Engineer: The target is the type-5 uracil-DNA glycosylase from Sphingomonas.

Target sequence: MPDPQPVPAPLPLPDSEPPRDCPLCPRLVAAREELRAEFPHWWNAPVPAFGDPEAWLGIVGLAPGKHGANRTGRVFTGDSNGSVLYDALAAVGMATGTYANTPPDDVTLHGAILIDAVRCMPPQGKPTPEELRTCRPFLETQADAVPSARVWIALGPVAHQSAVKMLGGRLPKARFAHGAEHRMPDGRVLIDSHACSRHNLTTGVLTAEMFAAVFARALELREG

Starting binder: SSDETDEEFLEDALEMVKVLPPKVQDLGKKLVELVREGKGASKEEKAKLWKEFKKVLKKIKNMADYNDDQKQALAFLVRAAKHMFGVGDDDD

Computed backbone of the complex, before any changes:
Amino acid sequence: MPDPQPVPAPLPLPDSEPPRDCPLCPRLVAAREELRAEFPHWWNAPVPAFGDPEAWLGIVGLAPGKHGANRTGRVFTGDSNGSVLYDALAAVGMATGTYANTPPDDVTLHGAILIDAVRCMPPQGKPTPEELRTCRPFLETQADAVPSARVWIALGPVAHQSAVKMLGGRLPKARFAHGAEHRMPDGRVLIDSHACSRHNLTTGVLTAEMFAAVFARALELREG
Amino acid sequence: SSDETDEEFLEDALEMVKVLPPKVQDLGKKLVELVREGKGASKEEKAKLWKEFKKVLKKIKNMADYNDDQKQALAFLVRAAKHMFGVGDDDD
């Protein structure tokens, strides 16, 4: 009925998931194209969030590993330390099924969602500050899509920085330390954990008991 | 990147220094200072700053064994420096 309207200027907000060929980080695009040439059957794309779309607990990792989530397409899956996170979730009743190091398996998360701060595999596992900033809108959009997630865990100091910014916090106030709790402006809580990497686990920087305590504390905070 | 973006990266880098063992934190602050000096610097001065940055980083790497959180923090500092100085990935 009305005349055609002028097309308004687009306000492109990223979806919670980058497209498979996301072009935003040229260094990561180049790395992805090399991996596609060398390992054409691997996932080799931005790794999606995994878990419960109605999660009460969000968990932020750093980035896909080459033989981990970059190969498998599932966060925290494919390298030897991936089962540690899934075992911790299972111990508190938030994961069911039998974890396989390479999907498919029947693992299902209940009340939890897993997200990497940078969705594409960075060379040597080392995203740049610019890549972290550029990818953060996807992290923010995912957090907005799970408003029930009032408790968050950051795995390591770099994931912590992205998580604080995702939650609207400020870094001088939200200093990273294992087990530290940070109340964000809107009442969400971020709990810090050492990265659950092979190095931290084998050296005892992070023990199974320490990691379990982070999840036990998250459960206590769920209801305040 | 904009001046506001570069200042944000420097502030983030200072927080990463706090992750390092206390005995290396003064040198970690020196790394961030070198990155800050690169803001607005000429191409020639950035190359000099990068050379000095690598020298300080080598000292830091020789002073302790680092856990993976601390390795993440050091990697962040290196990447912030490479960004500020216009250095490619293969200069490591």

Analyst: All structures and outcomes here are computer predictions, not laboratory measurements.

Engineer: What does D69V/Q72Y do in the binder's fourth helix?

Analyst: Computed binding goes down sharply, and no reliable complex emerges. In the parent, D69 hydrogen-bonds to the target's H194, N200 and A195 backbone, while Q72 rests against target P157. Valine's side chain cannot make those bonds, a likely cause, though the bulky tyrosine may contribute.

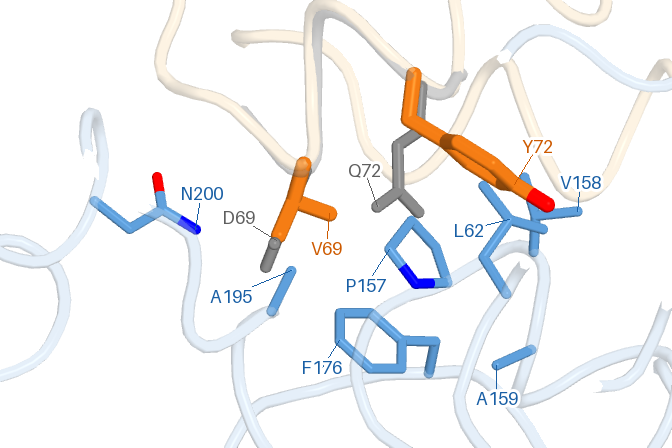
D69V/Q72Y is laid onto the parent's pose near target P157, A195 and N200, with old side chains gray, new ones orange and target residues blue. In every panel, a dashed line is a polar contact in that particular model; the discussion ignores those that don't recur across predictions.

Engineer: And F9Y/D69K?

Analyst: This variant also sends computed binding far down, with no dependable placement. F9, in the first helix, lies against target P129, E130 and R133, where tyrosine would add a hydroxyl. Lysine probably disrupts D69's hydrogen bonds through its length and opposite charge, but the two effects cannot be separated.

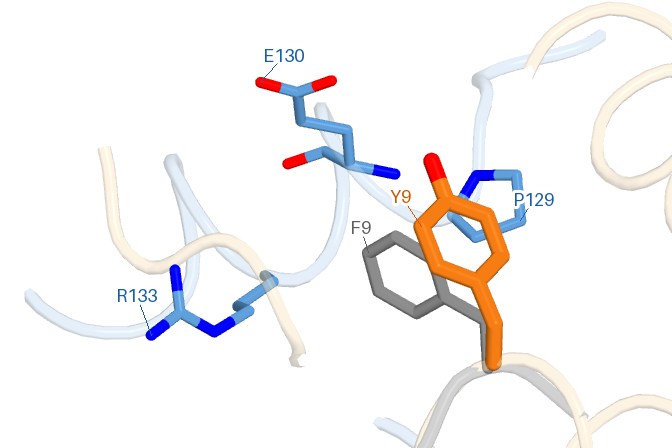
F9Y is overlaid on the parent's pose beside target P129, E130 and R133.

Engineer: What about N67Y/D68N?

Analyst: Computed binding drops steeply, leaving the binder's position uncertain. The parent's loop residue N67 touches target V205, and D68 hydrogen-bonds to target S197 and lies against H199. A large ring, the lost charge or both may upset this closely fitted spot.

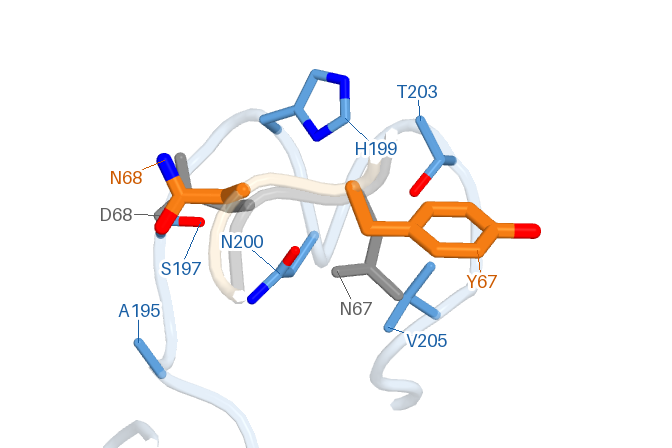
N67Y/D68N appears with target S197, H199, N200 and V205.

Engineer: How does D12N/Q72L fare?

Analyst: It takes computed binding down a long way, without a trustworthy pose. D12, in the first helix, forms a salt bridge with target K165 that neutral asparagine cannot keep. That is one plausible cost; leucine also removes the binder's polar amide beside target P157.

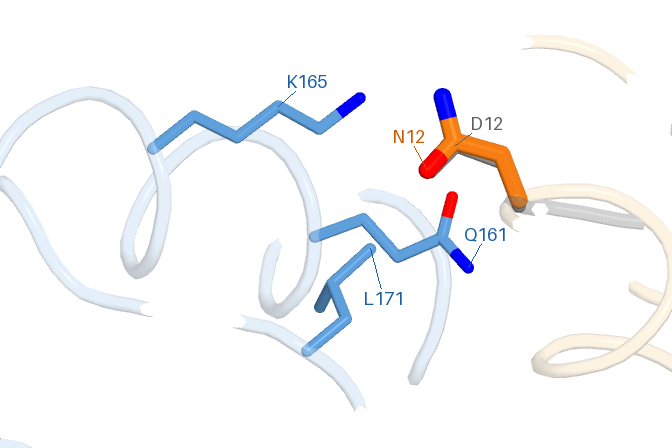
D12N is superimposed on the parent's pose near target Q161, K165 and L171.

Engineer: What happens with A75K/H83N, further along the fourth helix?

Analyst: Computed binding falls heavily, and the docking is unresolved. A75 sits against target K126, so lysine could bring two positive charges together. The other mutation may cost H83's hydrogen bond to target E130. Either could be responsible.

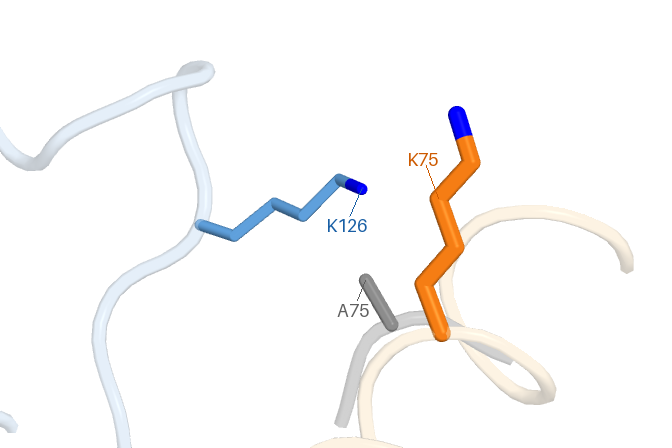
A75K is shown beside target K126.

Engineer: And D3E/M16L, in the first helix?

Analyst: Computed binding goes up, and this variant becomes the parent. Position 3 makes no lasting target contact before or after, while L16 meets target P157, V158 and Q161 just as methionine does. Binder Y66 loses a backbone hydrogen bond to target H199, and binder Q72 leaves target P157. Leucine may suit its largely nonpolar patch better, but the contacts do not explain the gain, and neither mutation is isolated.

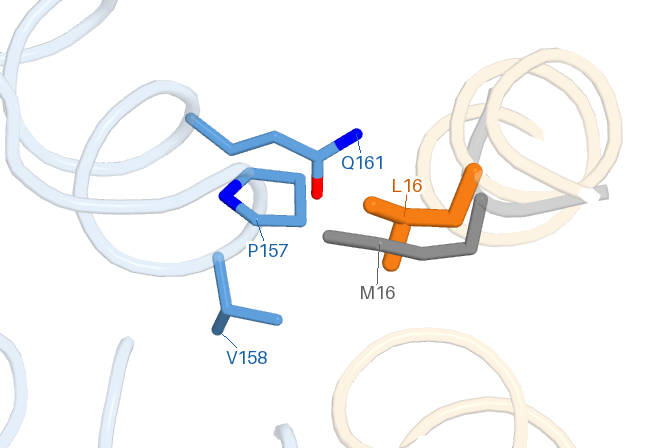
M16L faces target P157, V158 and Q161.

Engineer: What comes of D69N/Q72M?

Analyst: Down goes computed binding, by a wide margin, with no convincing complex. Asparagine keeps roughly D69's shape but loses its charge and turns a hydrogen-bond acceptor into a donor. The site around target H194 and N200 may need the carboxylate itself. However, binder Q72, which now touches target L62, changes too.

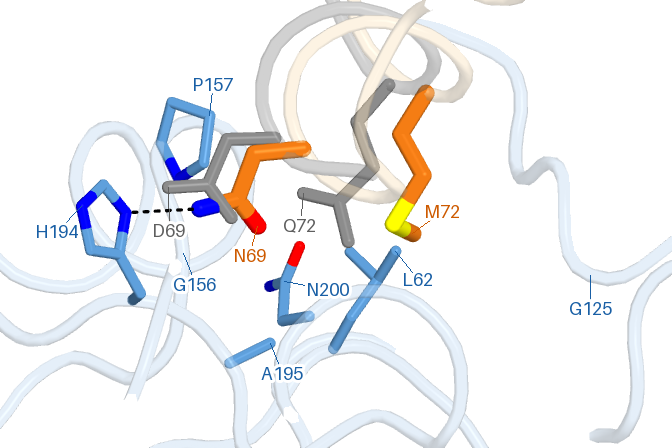
D69N/Q72M is drawn among target L62, P157, H194, A195 and N200.

Engineer: What does T5V do?

Analyst: It moves computed binding up and is carried forward with D3E/M16L. Threonine, early in the first helix, only grazes target R133, whereas valine settles against it. Replacing a hydroxyl with a methyl probably suits the hydrocarbon portion of the arginine side chain.

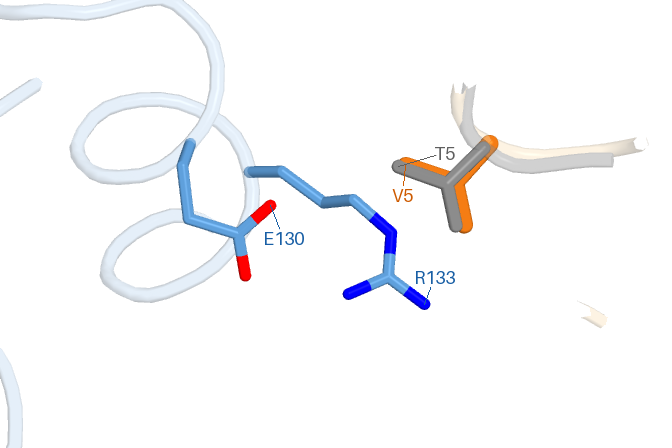
T5V appears next to target E130 and R133.

Engineer: How about L16M/A75N?

Analyst: Computed binding holds about level, so the parent stays. Methionine keeps the contacts with target P157, V158 and Q161, and asparagine still touches target K126. Binder Q72 regains target P157, while binder R79 comes against the similarly charged target K126. Unless the mutations offset each other, leucine is not essential at position 16.

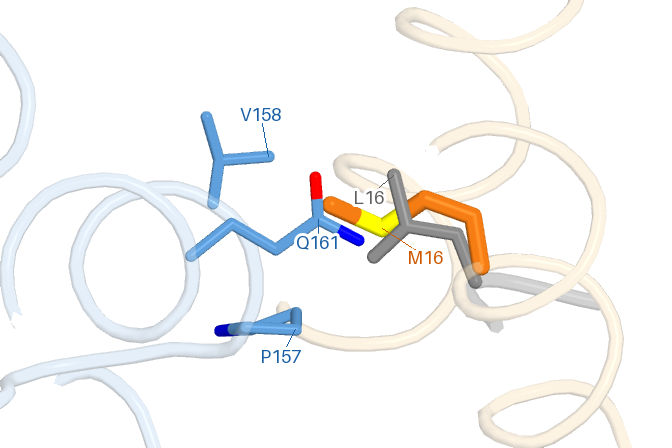
L16M is shown with target P157, V158 and Q161.

Engineer: And V5E/R79D?

Analyst: There is little change in computed binding, and neither mutation is kept. E5 still leans on target R133 but sits near the negative target E130. In the fourth helix, D79 removes the like-charge pairing with target R27, keeps target T128 and adds P129. One repulsion may simply replace another.

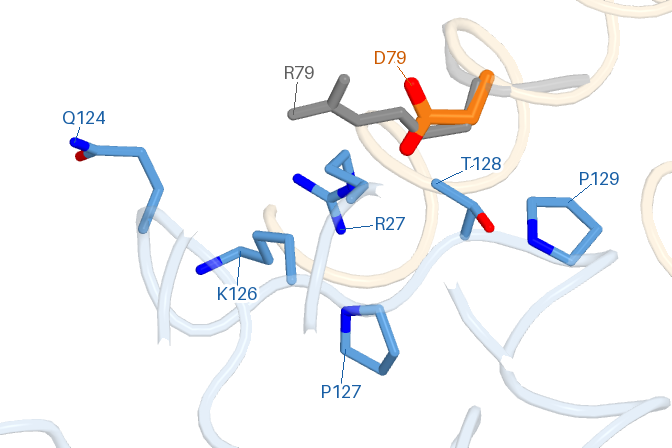
R79D is drawn with target R27, T128 and P129.

Engineer: What is the effect of E15H?

Analyst: Computed binding goes far down, and the binder has no reliable position. E15, in the first helix, lies against target L171. A rigid imidazole ring may fit poorly there, though without a credible structure the cause remains uncertain.

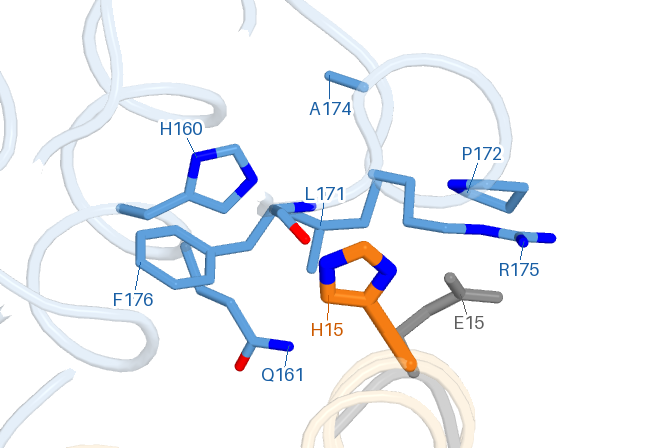
E15H is laid onto the parent's pose near target L171, P172 and R175.

Engineer: How does K18R/F76V compare?

Analyst: This pair brings computed binding down. Arginine at 18 stays against the positive target R175, much like lysine. In the fourth helix, valine keeps F76's contact with target P129 but trades L132 for V158. Binder F9 also loses target E130 and R133, and binder L16 loses target V158. Removing the aromatic ring may unsettle the packing of both helices, although K18R could share the blame.

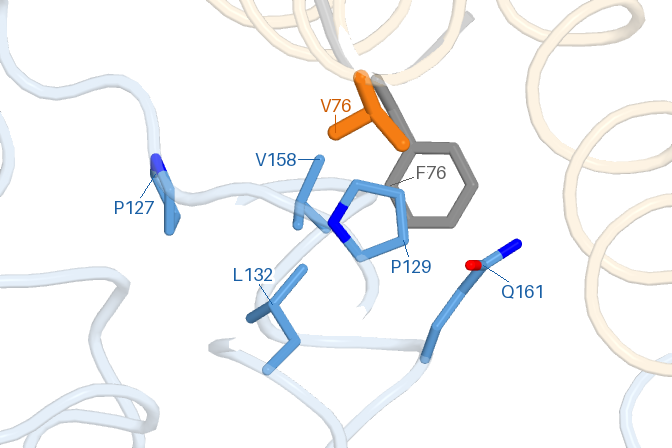
F76V appears among target P129, L132 and V158.

Engineer: What about A73I?

Analyst: Computed binding sinks sharply. Alanine here in the fourth helix has no persistent target contact, while isoleucine reaches target P157. Binder V19 shifts from that proline to target F176, and binder F9 loses target E130 and R133. Although new contacts form elsewhere, the added bulk seems to push the first helix out of its preferred fit.

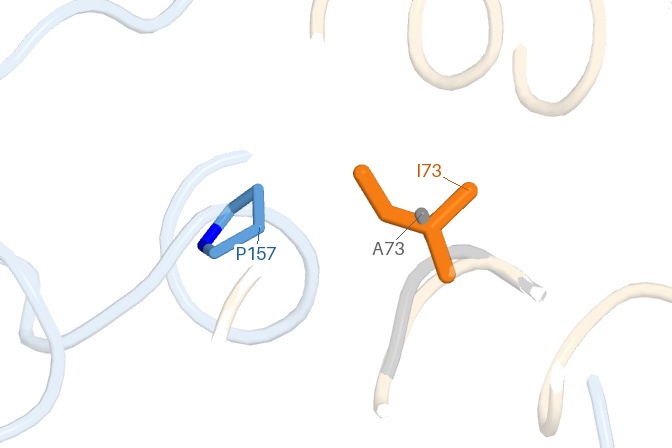
A73I is shown beside target P157.

Engineer: And E15G?

Analyst: It leaves computed binding essentially unchanged, and the parent stands. Glycine gives up the contact with target L171 and merely brushes target Q161 and P172. Glutamate therefore looks dispensable, suggesting that the drop with E15H comes from what histidine adds rather than from the lost charge.

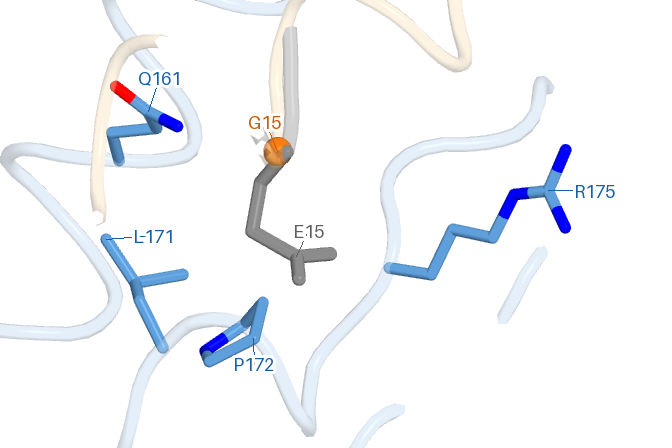
E15G is drawn with target Q161, L171 and P172.

Engineer: What does E8N/K18Y do?

Analyst: Computed binding goes down steeply. E8, in the first helix, forms salt bridges with target R136 and K165, whereas asparagine holds no stable contact. Tyrosine at 18 still touches target R175, without lysine's like charge, and binder E15 gains a salt bridge to that arginine. Losing E8's bridges is the likelier cause, but the tyrosine's effect is not isolated, and binder L16 also slips off target V158.

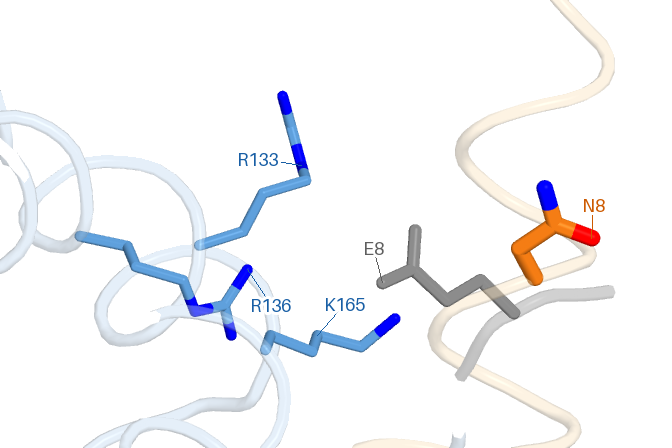
E8N appears with target R133, R136 and K165.

Engineer: How does N67K fare?

Analyst: This single mutation drives computed binding far down, and no dependable complex forms. In the parent, N67 rests against target V205 from the loop just ahead of binder D68 and D69. Lysine, like the earlier tyrosine, is larger than asparagine and may crowd this spot or alter the turn that positions those aspartates. N67Y could therefore account for the drop with N67Y/D68N by itself.

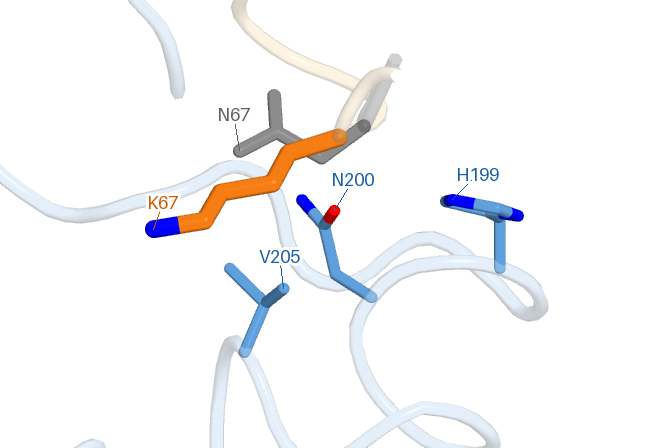
N67K is shown near target H199, N200 and V205.

Engineer: Which design comes out best overall?

Analyst: The one carrying D3E/T5V/M16L. Its computed binding is up from the start, and its interface is predicted with confidence.

Final binder: SSEEVDEEFLEDALELVKVLPPKVQDLGKKLVELVREGKGASKEEKAKLWKEFKKVLKKIKNMADYNDDQKQALAFLVRAAKHMFGVGDDDD

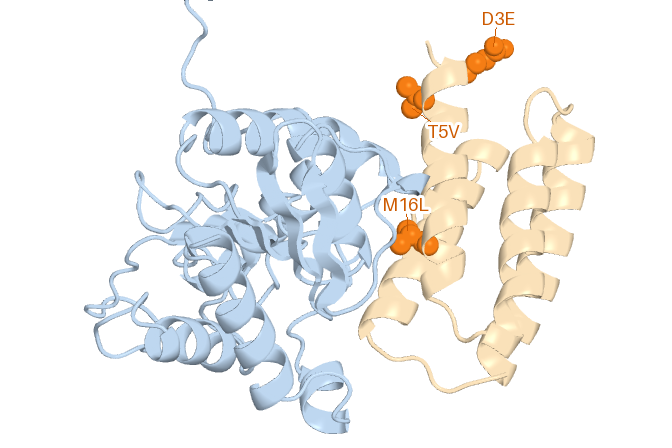
The whole final complex shows the target in pale blue and the binder in pale orange, with the D3E/T5V/M16L side chains as orange spheres.

Engineer: What does this target want from a binder?

Analyst: The predictions favor aspartates at binder positions 68 and 69, hydrogen-bonding to target S197, H194, N200 and the A195 backbone. They also favor acidic side chains at 8 and 12, facing target K165 and, for E8, R136. Every variant altering one of these four loses much computed binding, though each carries a second mutation. Asparagine is preferred at 67, beside target V205.

Between those polar sites, the favored packing is largely nonpolar: binder F9 and F76 around target P129, and leucine or methionine at 16 against target P157 and V158. Valine at 5, against target R133, is the only gain traced to a single mutation. Position 73 appears to need a small side chain, while 15 tolerates glycine.

The predictions argue against isoleucine at 73, histidine at 15 and lysine at 67 and, less cleanly, against lysine at 75 or shrinking F76. An added contact appears to help only when it leaves the existing fit intact.